The target is a lysozyme inhibitor LprI N-terminal domain-containing protein from Sphingomonadales: MFILSLALLAASSTAPDPYICLGTTARAIAELREAGREPEARLLAAQSIWLDQVRPAVPGTADASLIEDARISRIDQPRRAFRRDLKRCLAQTPKPAK

The starting nanobody, numbered sequentially along its chain: QVQLVETGGGLVQAGGSLRLSCATSGFTFRNYIMGWYRQAPGKERELVASILRYGITAYADSVKGRFTISRDNAKNTISLEMNSLKPDDTAVYYCNIVGVSSRRGRNWGQGTQVTVSS

Modelled complex:
């Protein structure tokens, strides 16, 4: 799905940033796996969708490098703020294009 | 409120160099992918370079190898070093956050004019 509407941009002033949400979901996945747990399908799907949103901003960069860069960018976030961001990023994951 | 101020443009001969700078305020700069865009008369604004928080960069094919984007997260600035300039690089250059689903609305600065003469 592409977004071309000026009205959509104006109405979407509170949307979470894709780079922030890629990092937030990536941190959550990494933490679960370090604890010996497999992430739920919803969390994996959300990371995939946020990755799709970030990928055009950095053409030619490997997905693994994008995910790791974004994860590290969120690693120092305090637990309460991280959980708040994760909840928002999961609730506001865009629908997949097509 | 997000503010973006571009400086450093000018008139140069083909083969010359310029360094653009962008001062930002009103957002937590280090948390965003930043980029330089350009818009030539009668053309759509296009992304020419982008940079992630820790320095992963990407470039449009038309500027790759000639332009270098950098950022200073302590000063909330990004820069674009432009070498081997061509007349086709003539445009107004803008900095901004890079992202397709940002709900902040896009605030653009005035931009800085780069003119490359033959």
């Amino acid at each position: 799905m592409f977004i071309l509407s000026l009205a959509l941009l104006a109405a979407s002033s509170t949307a979470p940033d894709p780079y922030i949400c890629l990092g937030t979901t990536a941190r959550a996945i990494a933490e679960l796996r370090e604890a010996g747990r497999e992430p739920e399908a919803r969390l994996l799907a959300a990371q995939s969708i946020w990755l799709d949103q970030v990928r055009p901003a950095v053409p030619g960069t490997a997905d693994a490098s994008l995910i790791e860069d974004a994860r590290i960018s969120r690693i120092d976030q305090p637990r309460r703020a991280f959980r708040r961001d994760l909840k928002r990023c999961l609730a506001q994951t865009p629908k997949p294009a097509k | 409120q997000v503010q973006l101020v571009e400086t450093g443009g000018g008139l140069v001969q083909a083969g010359g160099s310029l360094r653009l700078s962008c001062a930002t305020s009103g957002f937590t700069f280090r948390n965003y992918i930043m980029g330089w865009y350009r818009q030539a008369p009668g053309k759509e604004r296009e992304l020419v370079a982008s940079i992630l928080r820790y320095g992963i960069t990407a470039y449009a094919d038309s500027v790759k190898g000639r332009f270098t984007i950098s950022r200073d997260n302590a000063k909330n600035t990004i820069s674009l070093e432009m070498n081997s300039l061509k007349p086709d690089d003539t445009a107004v250059y803008y900095c901004n956050i890079v992202g397709v689903s940002s709900r902040r609305g896009r605030n653009w600065g005035q931009g800085t004019q780069v003119t490359v003469s033959s």

All structures and binding outcomes here are computed predictions, not laboratory measurements.

Q: The binder's V100, in CDR3, rests against target Q53. Gain, loss or no change from V to R at position 100?

A: A predicted loss, so the starting design remains the incumbent. Arginine still meets Q53, but the binder shifts. A charged side chain may suit this spot less well than an uncharged one.

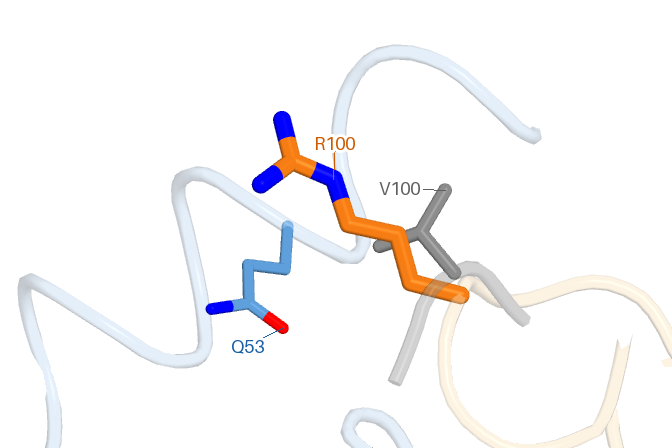
V to R at position 100 beside target Q53, with the old side chain gray, the new one orange and the target blue. These views use one predicted model apiece and draw its polar contacts as dashes; a bond that most other predictions lack is treated as absent in the text.

Q: In CDR2, I56 sits against target T61 and D69. Rank I to L at position 56 against the incumbent: which binds more strongly?

A: The incumbent, by a wide predicted margin. The mutant cannot be placed reliably on the target. Leucine matches isoleucine in size and greasiness, so the position of the branch probably matters.

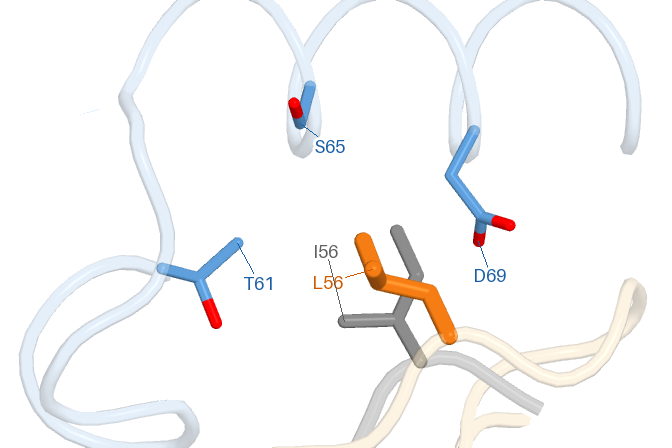
I to L at position 56, with target T61, S65 and D69.

Q: Binder I56 contacts target T61 and D69, binder T57 has no regular partner, and binder R103 meets target S13 and T14. How is recognition affected by I to N at position 56, T to L at 57 and R to T at 103?

A: Predicted recognition suffers badly, and no dependable arrangement emerges. A polar residue at 56 is a plausible cause, but the replacements cannot be separated.

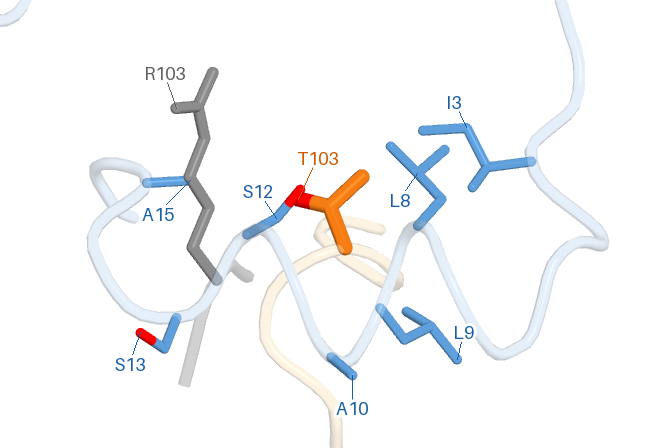
R to T at position 103, laid onto the incumbent's pose, with target residues including S12, S13 and A15.

Q: In CDR1, N31 touches target I20 and hydrogen-bonds to target R74. Does N to D at position 31 strengthen or weaken the complex?

A: It strengthens the modelled complex, and this mutant becomes the incumbent. D31 forms a salt bridge with R74. Aspartate keeps nearly the same shape, so its negative charge is the likely benefit.

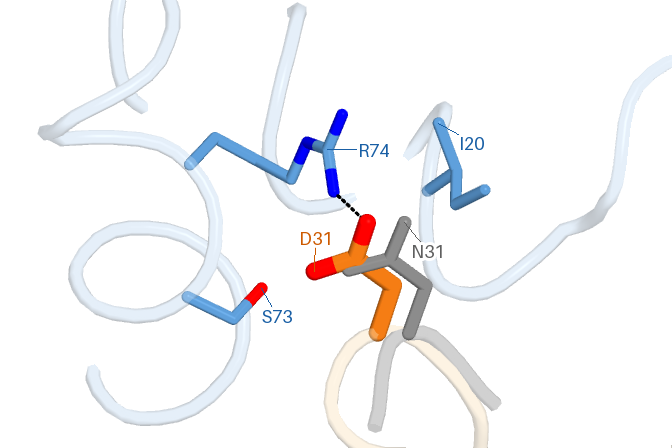
N to D at position 31, with target I20, S73 and R74.

Q: Binder D31 pairs with target R74, binder Y32 lies against target D17 and I20, and binder R53 contacts target Y19 and S73, hydrogen-bonding to the latter's backbone. Gain, loss or no change from D to A at position 31, Y to W at 32 and R to Q at 53?

A: A large predicted loss, with no trustworthy placement. Alanine cannot make the salt bridge, though the other replacements may also hurt.

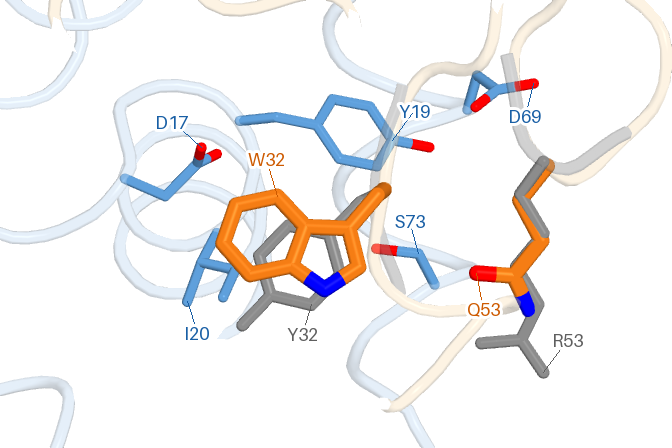
R to Q at position 53 and Y to W at 32, with target D17, Y19, I20, D69 and S73.

Q: In CDR2, Y54 leans on target I72 and S73. Which binds more strongly, the incumbent or the mutant with Y to F at position 54?

A: The mutant is predicted to be stronger and takes over as incumbent. F54 keeps the same partners. Dropping the hydroxyl may suit the nonpolar I72, although the contacts alone do not explain the gain.

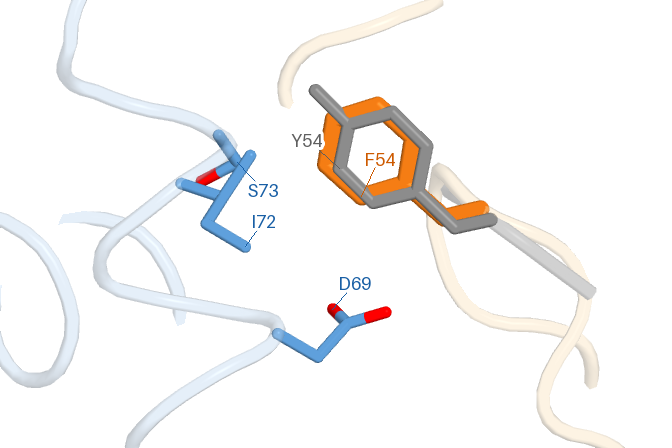
Y to F at position 54, with target D69, I72 and S73.

Q: R106, in CDR3, makes no lasting contact with the target. Could you help me understand what R to K at position 106 does to recognition?

A: Predicted recognition is essentially the same, and the incumbent stays. Lysine keeps the positive charge and likewise finds no partner.

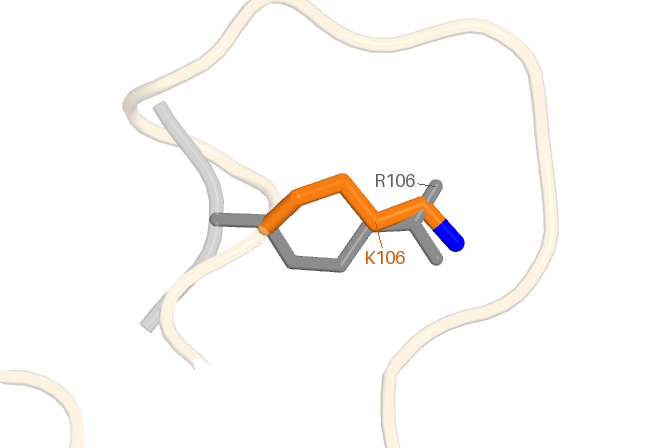
R to K at position 106, with no target residue near enough to draw.

Q: In CDR1, I33 nestles against target Y19. Does I to V at position 33 strengthen or weaken the complex?

A: It greatly weakens the predicted complex, leaving the binder's position uncertain. Valine is only one carbon smaller, which suggests that isoleucine's full reach is needed against the tyrosine ring.

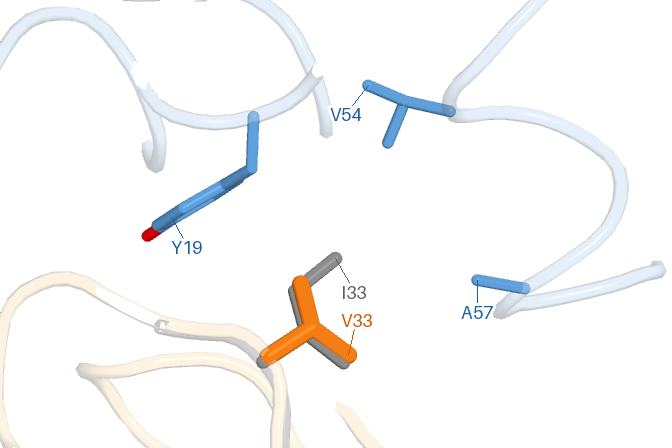
I to V at position 33, with target Y19, V54 and A57.

Q: Binder I56 lies against target T61 and D69. Gain, loss or no change from I to V at position 56?

A: A large computed loss. V56 only grazes those residues. Valine keeps isoleucine's branching and leucine keeps its size, yet neither substitutes for it, so this site seems to need both features.

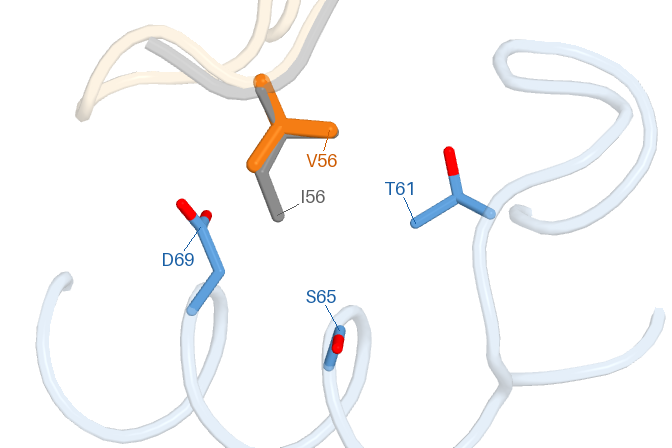
I to V at position 56, with target T61, S65 and D69.

Q: In CDR3, S101, G105 and R106 all lack consistent target contacts. How does a mutant with S to G at position 101, G to P at 105 and R to K at 106 rank against the incumbent?

A: The incumbent is predicted to bind far more strongly. G101 brushes target P18 and Q53, while P105 and K106 stay unengaged. Binder V100 gains target P18, and binder R103 gains a hydrogen bond to the target's A15 backbone and a salt bridge with its D17. Binder Y32, however, loses target I20. These contacts do not readily explain so large a drop.

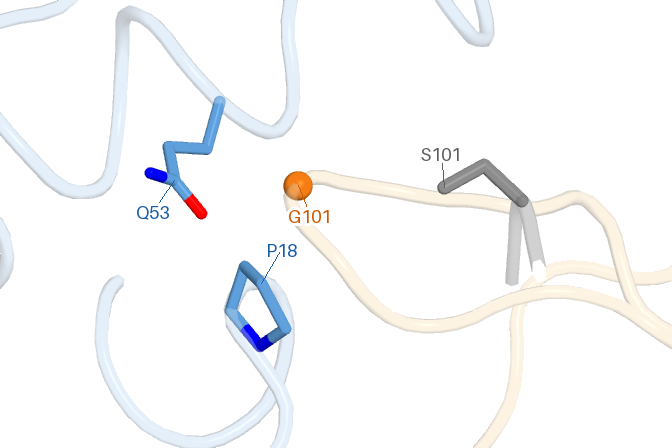
S to G at position 101, with the old binder laid onto the new pose beside target P18 and Q53.

Q: Binder S50 hydrogen-bonds to the backbone of target A57, binder F54 meets target I72 and S73, and binder I97 skims target D17. What happens to recognition with S to I at position 50, F to L at 54 and I to M at 97?

A: It suffers greatly in the prediction, which gives no reliable pose. Losing the serine hydroxyl or the aromatic ring could contribute, but neither change is isolated.

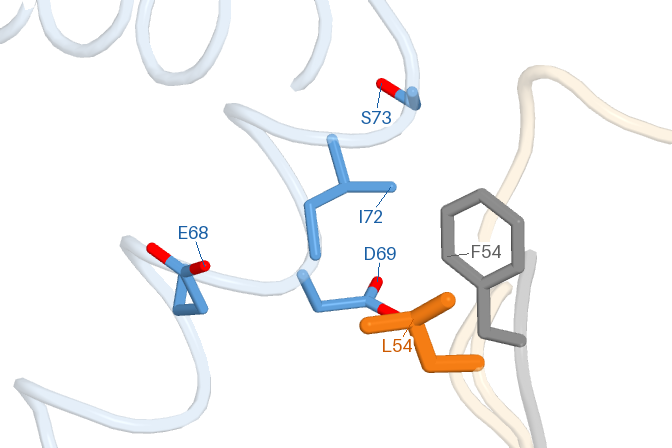
F to L at position 54, with target E68, D69, I72 and S73.

Q: Binder D31 contacts target I20 and R74, binder R53 engages target Y19 and S73, and binder G99 has no regular partner. Do D to F at position 31, R to H at 53 and G to N at 99 strengthen or weaken the complex?

A: They sharply weaken the modelled complex. F31 touches I20 and R74 without a salt bridge. H53 has backbone hydrogen bonds to target Y19 and D69 and still touches S73, but no longer bonds to that serine's backbone. Binder F54 loses S73, and N99 stays unengaged. The lost polar interactions may share the blame.

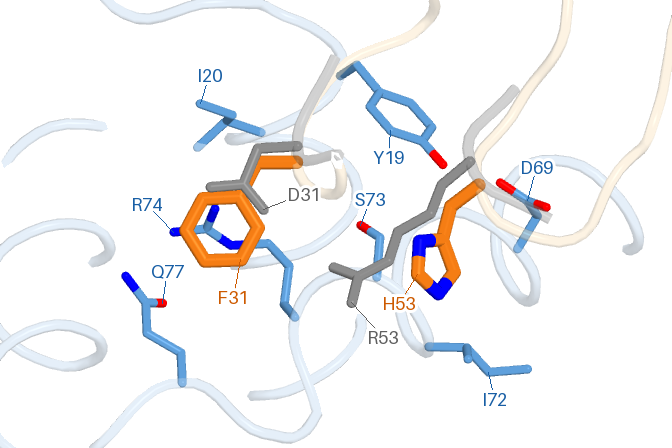
R to H at position 53 and D to F at 31, with target residues including Y19, I20, D69, S73 and R74.

Q: Binder Y32 meets target D17 and I20, binder L52 sits among target Y19, V58 and D69, and binder I56 meets target T61 and D69. Gain, loss or no change from Y to L at position 32, L to F at 52 and I to M at 56?

A: A large predicted loss, without a convincing docked arrangement. Reshaping these closely fitted side chains together probably spoils the match between the surfaces.

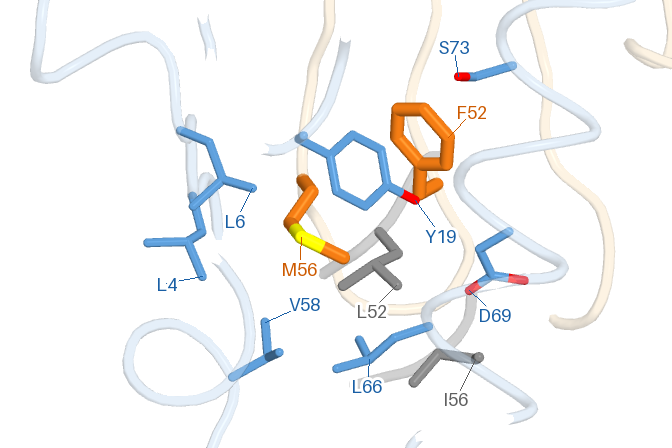
L to F at position 52 and I to M at 56, with target residues including Y19, V58, L66 and D69.

Q: Binder Y32 covers target D17 and I20. Binder I33 and L52 both meet target Y19, with L52 also reaching the target's V58 and D69. Which binds more strongly, the incumbent or a mutant with Y to H at position 32, I to A at 33 and L to G at 52?

A: The prediction heavily favors the incumbent. The mutant docks differently: H32 has no stable contact, A33 just reaches target I72, and G52 skims target Y19 and D69. Removing so much nonpolar bulk probably hollows out the interface.

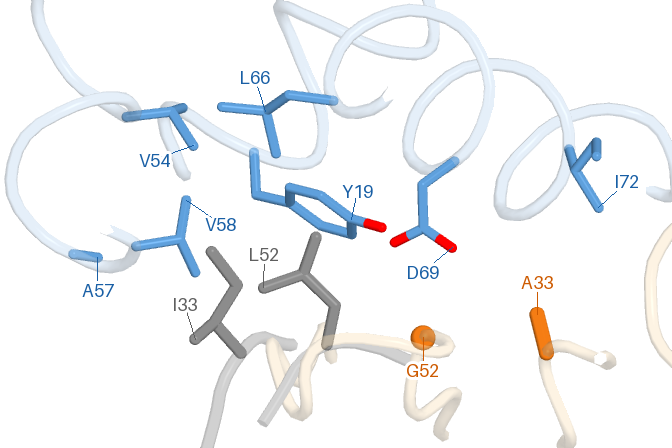
L to G at position 52 and I to A at 33, with target residues including Y19, V58, D69 and I72.

Q: In the incumbent's CDR3, V100, S101 and G105 have no steady hold on the target. I wonder how V to L at position 100, S to G at 101 and G to P at 105 affect recognition?

A: Predicted recognition improves, and all three pass into the new incumbent. L100 reaches target P18 and V54, G101 lightly touches target P18 and Q53, and P105 stays clear. The same glycine and proline fared poorly alongside V100 and K106, which points to leucine's longer nonpolar reach, though no mutant isolates it.

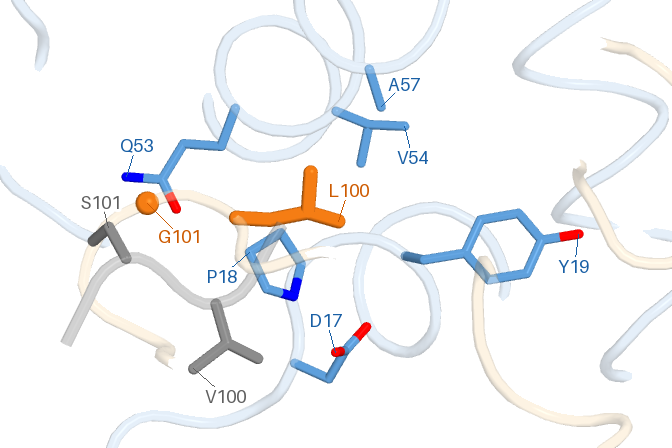
V to L at position 100 and S to G at 101, with target residues including P18, Q53 and V54.

Q: Binder Y32 contacts target D17 and I20, binder L52 contacts target Y19, V58 and D69, and binder G101 grazes target P18 and Q53. Do Y to M at position 32, L to I at 52 and G to Q at 101 strengthen or weaken the complex?

A: They weaken it severely in the prediction, and its geometry becomes uncertain. A disturbed fit around target Y19 and I20 is plausible, but no single replacement can be blamed.

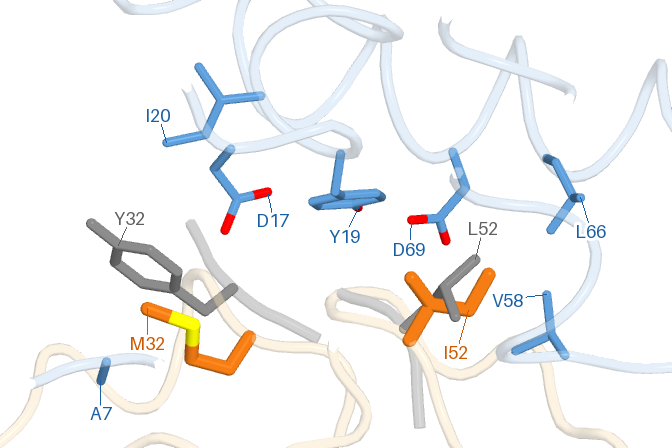
L to I at position 52 and Y to M at 32, with target residues including D17, Y19, I20, V58 and D69.

Q: In CDR3, S102 makes glancing contact with target A15. Gain, loss or no change from S to G at position 102?

A: No appreciable predicted change, so the incumbent stays. G102 loses that touch, while binder R103 gains a hydrogen bond to the backbone of target P16. The serine seems to contribute little.

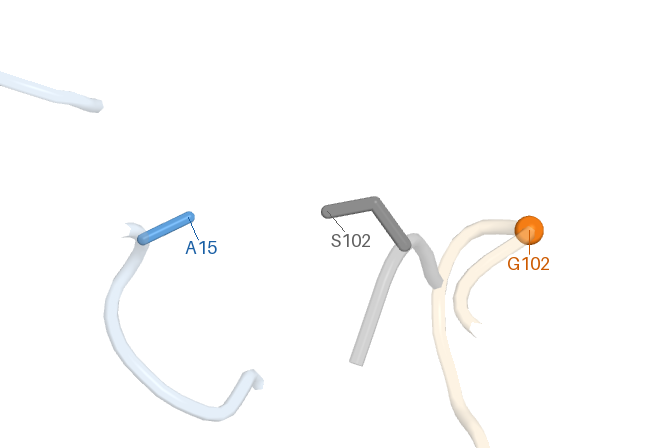
S to G at position 102, with target A15.

Q: Binder L100 rests on target P18 and V54. Rank L to Y at position 100 against the incumbent: which binds more strongly?

A: Neither; their predicted binding looks equivalent, and leucine stays. Y100 keeps both partners and adds target A57. The binder shifts, bringing its I33 to target V58, its A58 to target P59, and its R103 into a hydrogen bond with the target's P16 backbone. There appears to be room for a ring, but no reward.

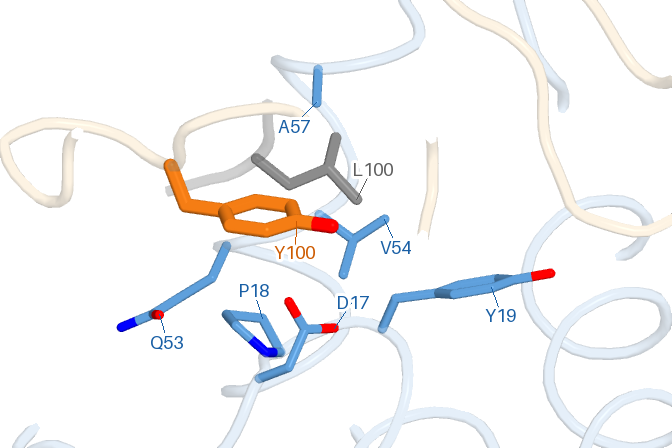
L to Y at position 100, with target residues including P18, V54 and A57.

Q: In CDR1, R30 only just reaches target D76. What does R to H at position 30 do to recognition?

A: Computed recognition is about the same, and the incumbent is kept. H30 has no lasting contact, suggesting that arginine's faint touch matters little despite the opposite charges.

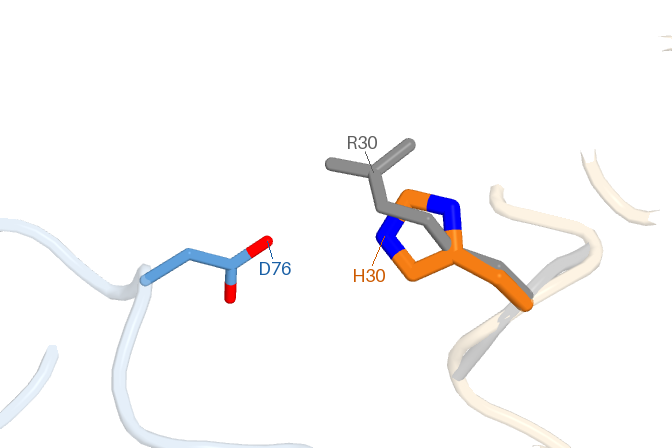
R to H at position 30, with target D76.

The best design carries N to D at position 31, Y to F at 54, V to L at 100, S to G at 101 and G to P at 105. It has a confidently modelled interface and is predicted to bind far better than the starting nanobody.

Its sequence: QVQLVETGGGLVQAGGSLRLSCATSGFTFRDYIMGWYRQAPGKERELVASILRFGITAYADSVKGRFTISRDNAKNTISLEMNSLKPDDTAVYYCNIVGLGSRRPRNWGQGTQVTVSS

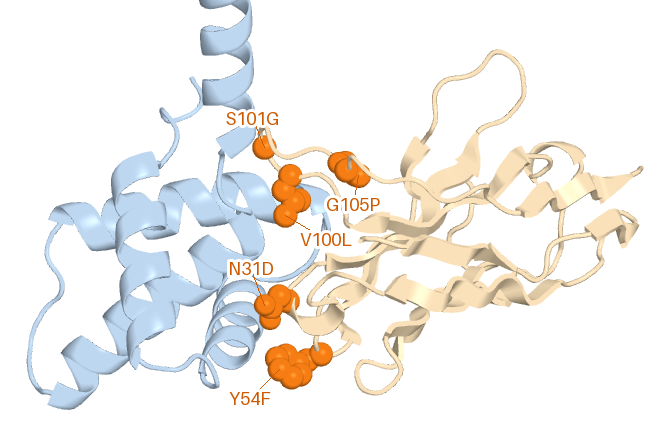
The final complex, with the target pale blue, the binder pale orange and side chains that differ from the start as orange spheres.

For this target, the predictions favor a closely fitted nonpolar center: binder I33 against target Y19 and A57, binder L52 against target Y19, V58 and D69, and binder I56 against target V58, T61 and D69. Around it, they favor an acidic residue at binder position 31 facing target R74, and phenylalanine at 54 beside target I72 and S73. At binder position 100, leucine or tyrosine covers target P18 and V54, at least in a loop that also carries G101 and P105.

The binder's Y32 ring and the hydrogen bonds from its S50 and R53 to the target backbone look worth keeping, although these residues, like L52, are only ever replaced in groups. Binder positions 30, 102 and 106 tolerate the single replacements tried. The predictions argue against arginine at 100, against reshaping several central residues at once, and against even conservative substitutes for the isoleucines at 33 and 56.